Interviewer: The target is a helix-turn-helix transcriptional regulator from Alphaproteobacteria, possibly one domain of it.

Its sequence is: MSELERSQQPESGPARNEGDVTLSPRQTECLFWVQEGKSSRDIGVILGVSHRIVERHVFRACQKLGVKTRLQAVIRARTLGIISDPPRSDRRPRYT

The starting minibinder is: PSRRMIIEQVRDVINLLEEEIKEGNTGVSDIIEQAEIIEENMRRLGLYRAAERLRRAREYLERAARANNKEEKFKYMREAIEVLKEILRALLA

A model of the two together, with the target as the first chain:
């Protein structure tokens, strides 16, 4: 599962919610953009939400993941498979 | 803004409110601000009926902010959720 294909590792748990680690779709999106180095204001522009809402999403994600910083949240979310690496052929957007 | 972006924005506000109620939290000032943004985006796209309904949901959130106890705050937050869900269904139809 963690290697390449989640579908080949059935029953890794739906969303891996042991310990209540279930992020909302928006929380997951916010962490993806944190992974890409975007500020809360940048993410707000990207997603069409106020930066205060982005900060709430990141804060809640940190709570759910049991960490204190947004970078730790990204790392934990990747480890748990909640957010993925960039697609194989995809490059992180660069100034676009 | 696009219709898809507005649908995602409305869905996000619903999810935020439901999660905050579940966690026993009543702070909504940032959600009120977000509702204002969604309302403006709706008007820019000509979704005037949706914008009017969104204003009603925002008014419930403002009542929640002014309420003096958590039970009333949750009541108004739930009322806002119901209006937002009606908006979402109409946008997805």
């Amino acid at each position: 599962m963690s290697e390449l294909e989640r579908s080949q590792q059935p029953e890794s748990g739906p969303a891996r919610n042991e310990g209540d680690v279930t992020l909302s779709p928006r929380q997951t999106e916010c962490l993806f953009w944190v992974q890409e180095g975007k500020s809360s204001r940048d993410i707000g522009v990207i997603l069409g939400v106020s930066h205060r809402i982005v900060e709430r999403h990141v804060f809640r994600a940190c709570q759910k993941l049991g960490v204190k910083t947004r970078l730790q949240a990204v790392i934990r979310a990747r480890t748990l498979g909640i957010i993925s690496d960039p697609p194989r052929s995809d490059r992180r957007p660069r100034y676009t | 803004p696009s219709r898809r972006m507005i649908i995602e924005q409305v869905r996000d506000v619903i999810n935020l409110l439901e999660e905050e109620i579940k966690e026993g939290n009543t702070g909504v000032s940032d959600i009120i601000e977000q509702a204002e943004i969604i309302e403006e985006n709706m008007r820019r796209l000509g979704l005037y009926r949706a914008a009017e309904r969104l204003r009603r949901a925002r008014e419930y959130l403002e009542r929640a902010a002014r309420a003096n106890n958590k039970e009333e705050k949750f009541k108004y937050m739930r009322e806002a959720i119901e209006v937002l869900k009606e908006i979402l269904r109409a946008l997805l139809a």

Designer: All the structures and binding outcomes here are computed, not measured.

Interviewer: What does p.Gly27Glu do in the binder?

Designer: It is predicted to be beneficial and is carried forward. This loop position hydrogen-bonds to the target's Arg56 through its backbone both before and after, while the binder's Glu23 gains contact with the target's Arg60. Extra negative charge may suit this arginine-rich surface.

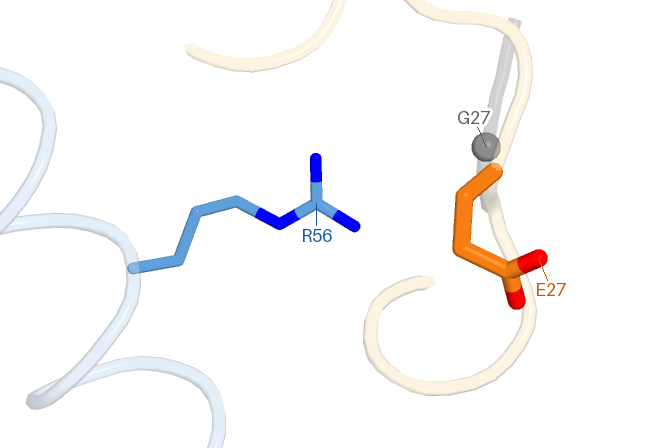
The p.Gly27Glu mutation near the target's Arg56, with the old side chain gray, the new one orange and target residues blue. In every panel, a dashed line is a polar contact in that particular model; the description keeps to bonds found in a majority of the models.

Interviewer: And p.Ile31Val, in helix 2?

Designer: That is predicted to be neutral, so isoleucine stays. It only grazes the target's Ile53 and Arg56, and valine still grazes Ile53. There is probably little packing to lose.

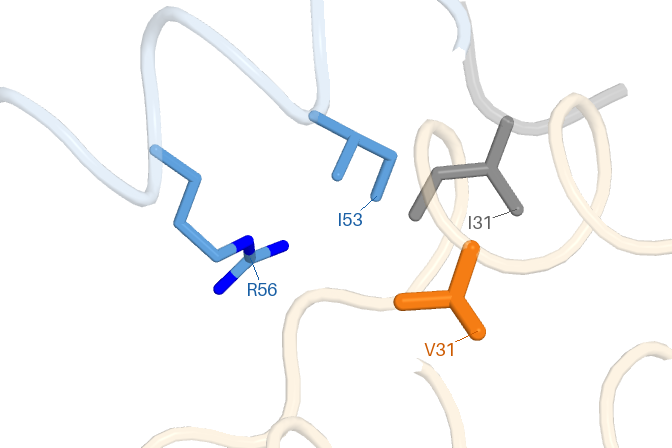
The p.Ile31Val mutation with the target's Ile53 and Arg56.

Interviewer: How does p.Asp30Leu fare?

Designer: It is predicted to be strongly deleterious. Asp30 rests against the target's Arg52 and Ile53 and forms a salt bridge with Arg56. With leucine, the binder cannot be placed reliably. A bulkier, uncharged side chain may fit poorly between those arginines.

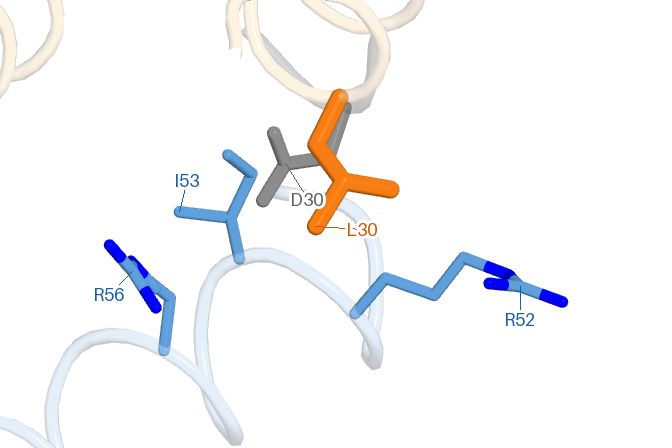
The p.Asp30Leu mutation with the target's Arg52, Ile53 and Arg56.

Interviewer: What about p.Gln34Lys?

Designer: This mutation is also predicted to be strongly deleterious. Gln34, in helix 2, lies against the target's Val49 and Ile53 and hydrogen-bonds to the Ser50 backbone. Lysine leaves the binding arrangement uncertain, perhaps because it replaces a well-fitted amide with a positive charge near an already positive surface.

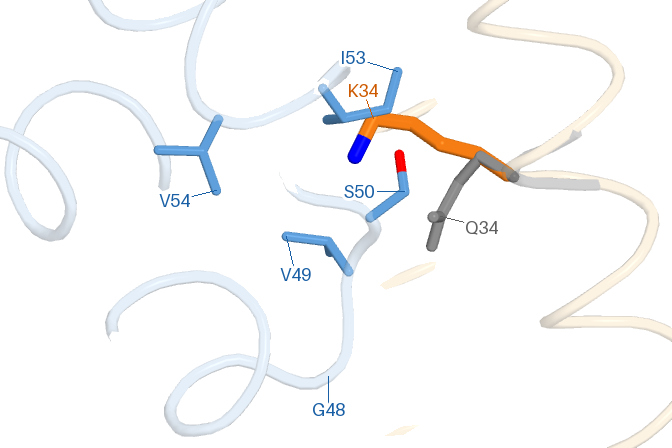
The p.Gln34Lys variant laid onto the earlier design's pose, with target residues including Val49, Ser50 and Ile53.

Interviewer: What happens with p.Glu19Ser + p.Glu20Val + p.Glu23Gly?

Designer: Together they are predicted to be highly deleterious. In helix 1, Glu19 hydrogen-bonds to the target's Gln27 and pairs with Lys64, Glu20 forms salt bridges with Arg56 and Arg60, and Glu23 touches Arg60. No dependable complex emerges without them. Lost charge pairing is a plausible cause, but no single mutation can be blamed.

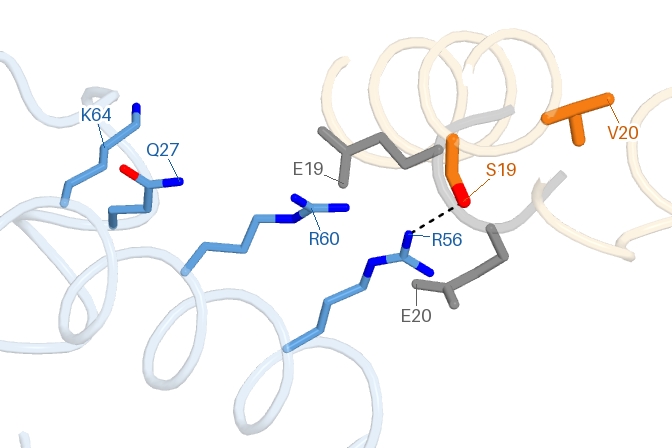
The p.Glu19Ser and p.Glu20Val mutations with the target's Gln27, Arg56, Arg60 and Lys64.

Interviewer: And p.Asp30Pro?

Designer: Proline is predicted to be beneficial, and it joins the best design so far. Its ring sits against the target's Arg52 and Arg56, giving up aspartate's salt bridge and Ile53 contact. The binder's Glu20 also loses its packing against Arg56, and Glu27 its hydrogen bond. Proline is compact and often suits the first turn of a helix, so it may steady helix 2 in a way leucine cannot.

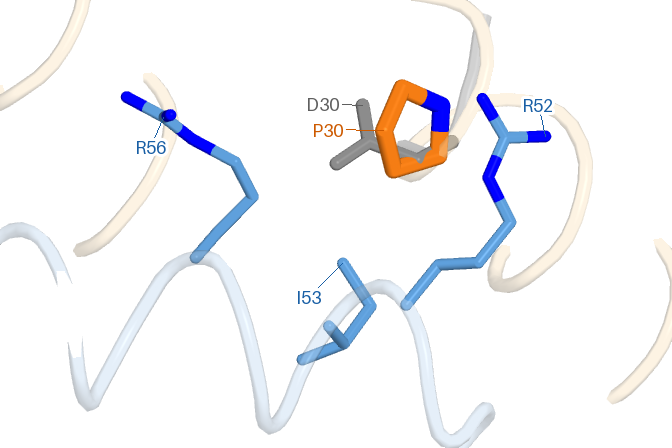
The p.Asp30Pro mutation with the target's Arg52, Ile53 and Arg56.

Interviewer: How about p.Glu23Gln?

Designer: It is predicted to be strongly deleterious. Glutamine touches the target's Arg60 just as glutamate does. Elsewhere in the binder, Glu20 regains packing against the target's Arg56 while Pro30 loses it. These small shifts do not explain so large an effect.

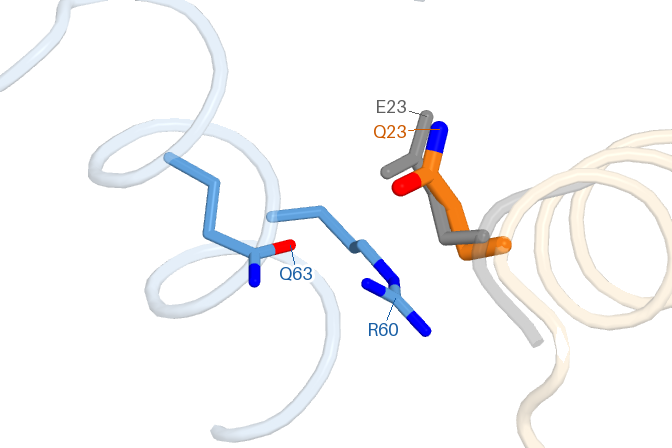
The p.Glu23Gln mutation with the target's Arg60 and Gln63.

Interviewer: What comes of p.Gln9His?

Designer: This variant is predicted to be beneficial and becomes the best design so far. Gln9, in helix 1, hydrogen-bonds to the backbone of the target's Gly48. Histidine bonds to the Leu47 backbone instead and lays its ring against Gly48 and Val49, which may give a closer fit to that loop.

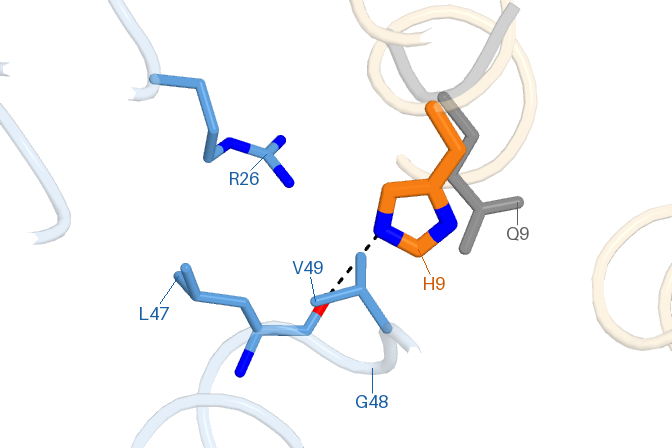
The p.Gln9His mutation with the target's Arg26, Leu47, Gly48 and Val49.

Interviewer: What if aspartate returns, with p.Pro30Asp?

Designer: The reversal is predicted to be severely deleterious. Proline's contacts with the target's Arg52 and Arg56 give way to an uncertain placement of the whole binder. Earlier designs hold a pose with aspartate, so its effect may depend on the rest of the sequence. Proline stays.

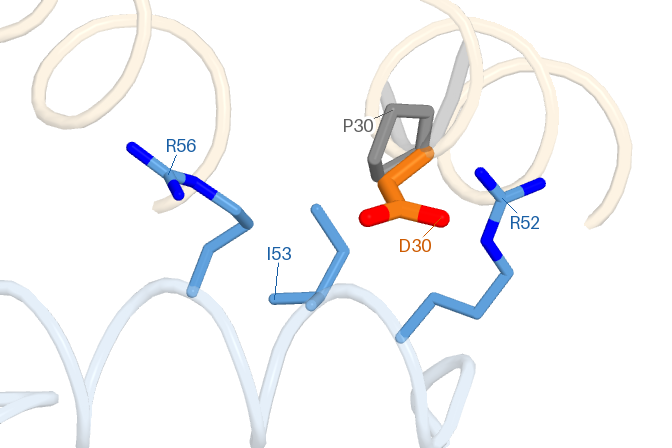
The p.Pro30Asp variant laid onto the earlier design's pose, with the target's Arg52, Ile53 and Arg56.

Interviewer: And p.Gln34Glu?

Designer: That is predicted to be strongly deleterious. Glutamate keeps the contact with the target's Ile53 but loses Val49 and the Ser50 hydrogen bond. The binder's His9 also loses its Leu47 and Gly48 contacts, and Ser29 its hydrogen bond to the target's Arg52. Glutamate has glutamine's shape but cannot donate a hydrogen bond, which may matter against exposed backbone.

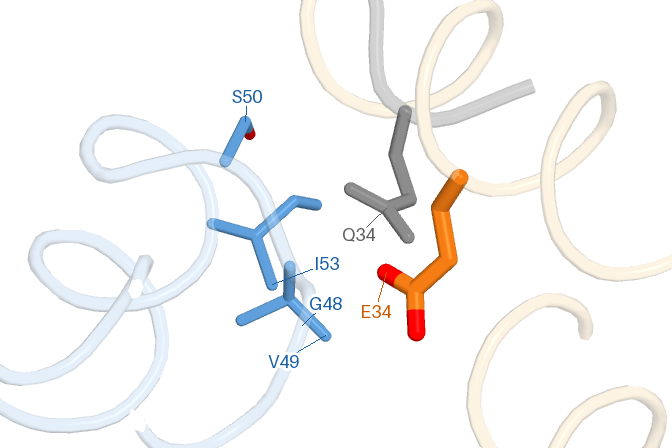
The p.Gln34Glu mutation with the target's Gly48, Val49, Ser50 and Ile53.

Interviewer: What about p.Glu8Val + p.Glu23Ile + p.Ile31Phe?

Designer: The combination is predicted to be beneficial, and all three are kept. Val8, like the glutamate before it, only brushes the target's Arg26, and Ile23 preserves the contact with Arg60. Phe31 rests against the target's Ile53, which isoleucine merely skims, and the binder's Glu19 gains a salt bridge with Arg60. Fuller hydrophobic packing may help, though the credit cannot be divided. Position 23 evidently needs no charge in this setting.

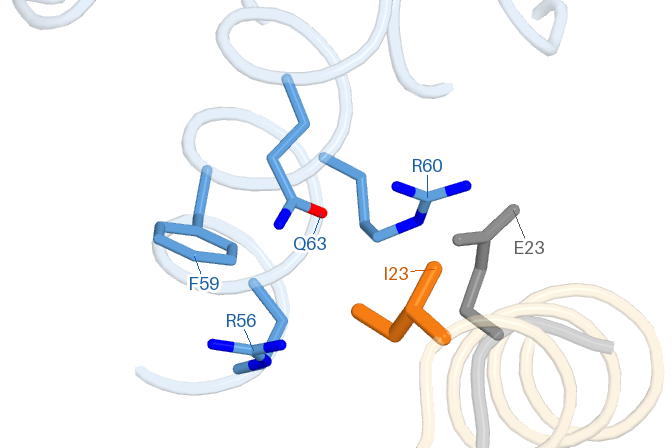
The p.Glu23Ile mutation with the target's Arg56, Phe59, Arg60 and Gln63.

Interviewer: How does p.Glu20Asn do?

Designer: Asparagine is predicted to be highly deleterious. Glu20 forms a salt bridge with the target's Arg56, and this shorter, neutral side chain leaves no trustworthy pose. The charge, the reach or both probably matter.

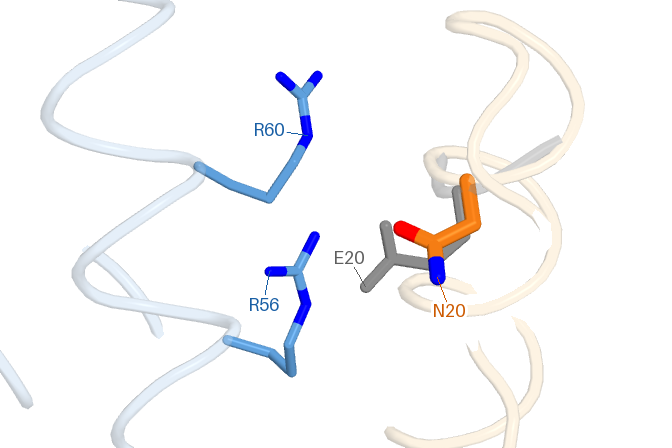
The p.Glu20Asn variant laid onto the earlier design's pose, with the target's Arg56 and Arg60.

Interviewer: And p.His9Thr?

Designer: It is predicted to be neutral, and histidine stays. In the best design so far, His9 touches the target's Gly48 and Val49, with its hydrogen bond now going to the Gly48 backbone. Threonine only just reaches Val49. Those contacts therefore seem dispensable here, and ring packing may not be the whole reason for histidine's earlier gain.

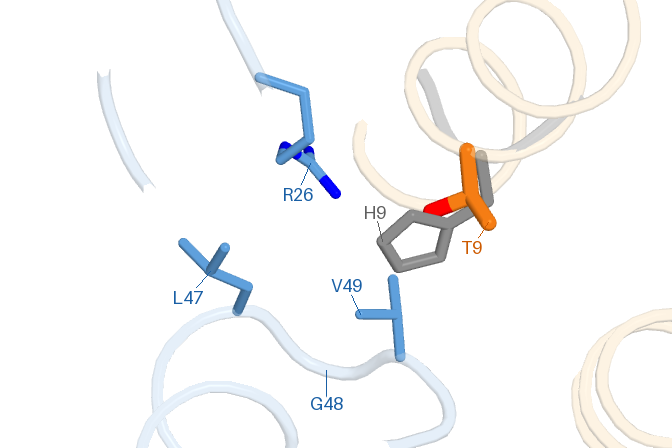
The p.His9Thr mutation with the target's Arg26, Leu47, Gly48 and Val49.

Interviewer: What does p.Leu16Val do?

Designer: It is predicted to be strongly deleterious. Leu16 extends from helix 1 to nestle against the target's Ile53 and His57. Valine is hydrophobic too, yet the complex becomes poorly defined. It is probably too short to fill that space, and it favors helices less.

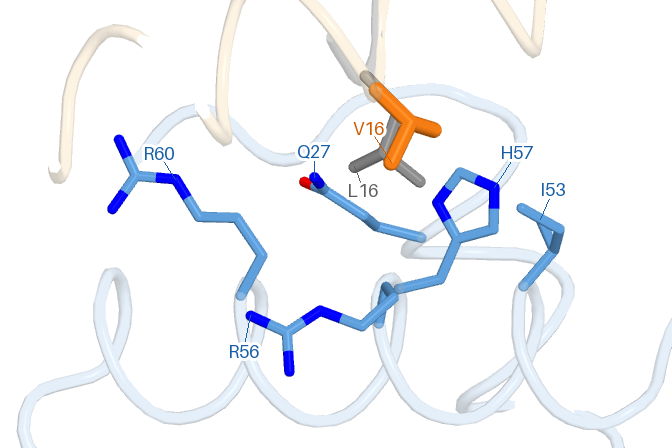
The p.Leu16Val mutation with target residues including Ile53, Arg56 and His57.

Interviewer: How about p.Gln34Val?

Designer: This mutation is predicted to be severely deleterious, with no reliable placement on the target. Valine cannot replace glutamine's side-chain hydrogen bond to the target's Ser50, and may not span Val49 and Ile53. With the lysine and glutamate variants, this suggests a need for both length and a neutral amide.

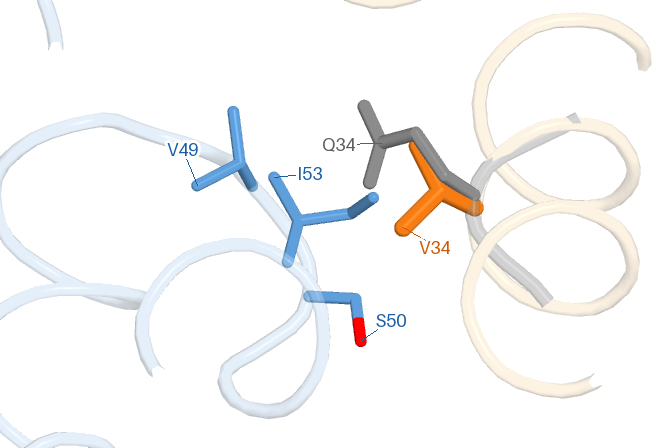
The p.Gln34Val variant laid onto the earlier design's pose, with the target's Val49, Ser50 and Ile53.

Interviewer: And p.Glu20Ser?

Designer: Serine is predicted to be strongly deleterious. It cannot form glutamate's salt bridge with the target's Arg56, and the binder's position is again unresolved. As with asparagine, polarity alone appears insufficient.

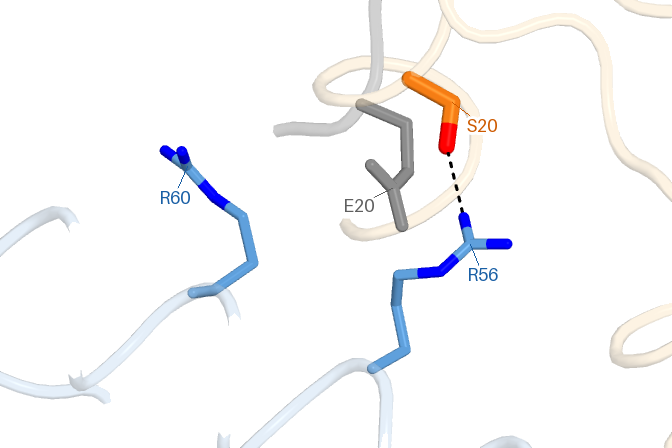
The p.Glu20Ser mutation with the target's Arg56 and Arg60.

Interviewer: What happens with p.Leu16Arg?

Designer: It is predicted to be highly deleterious. Leucine's fit against the target's Ile53 and His57 is replaced by no convincing arrangement. Arginine brings a long, positive side chain to a hydrophobic contact near the target's Arg56 and Arg60, so poor fit and repulsion may both contribute.

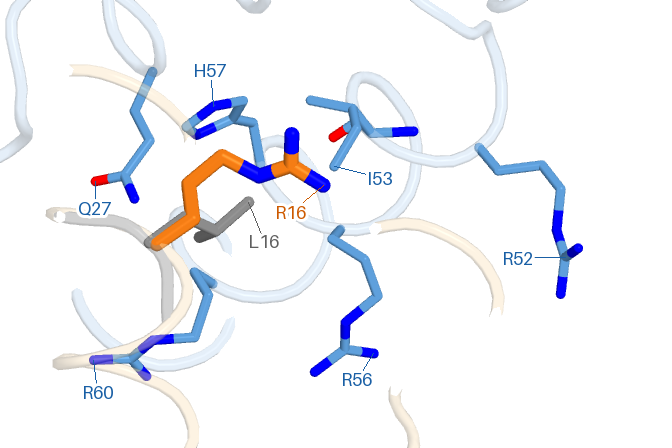
The p.Leu16Arg variant laid onto the earlier design's pose, with target residues including Ile53, Arg56, His57 and Arg60.

Interviewer: Which design comes out best overall?

Designer: The one carrying p.Glu8Val + p.Gln9His + p.Glu23Ile + p.Gly27Glu + p.Asp30Pro + p.Ile31Phe. It is predicted to be far better than the starting design, and its interface is modelled with confidence.

Its sequence is: PSRRMIIVHVRDVINLLEEEIKIGNTEVSPFIEQAEIIEENMRRLGLYRAAERLRRAREYLERAARANNKEEKFKYMREAIEVLKEILRALLA

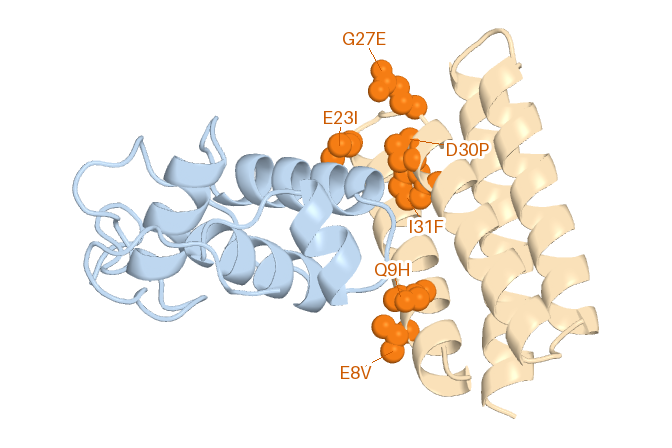
The whole final complex, with the target pale blue, the binder pale orange and side chains that differ from the start as orange spheres.

Interviewer: So what does this target want from a binder?

Designer: The predictions favor hydrophobic packing around the target's Ile53, flanked by acidic side chains that meet its basic residues. Leu16 and Gln34 of the binder both contact Ile53 and tolerate none of the replacements tried. Position 16 favors a nonpolar side chain of leucine's reach, and position 34 a neutral amide that bonds to the target's loop backbone. Position 20 favors glutamate, paired with the target's Arg56, and position 30 a compact proline against Arg52 and Arg56.

Phe31 and Ile23 add or preserve packing, but are supported only as part of a combination, and Glu27 helps for less clear reasons. The binder's Asp12 meets the target's Arg26 and His57, Glu19 meets Gln27, Arg60 and Lys64, and Ser29 and Glu33 meet Arg52, though none of these four is tested alone. Position 9 accepts histidine or threonine.

The predictions argue against shortening or charging Leu16 or Gln34, replacing Glu20 with a short neutral residue, putting leucine or aspartate at position 30, and putting glutamine at position 23. Even on this positive surface, negative charge is favored only in particular places.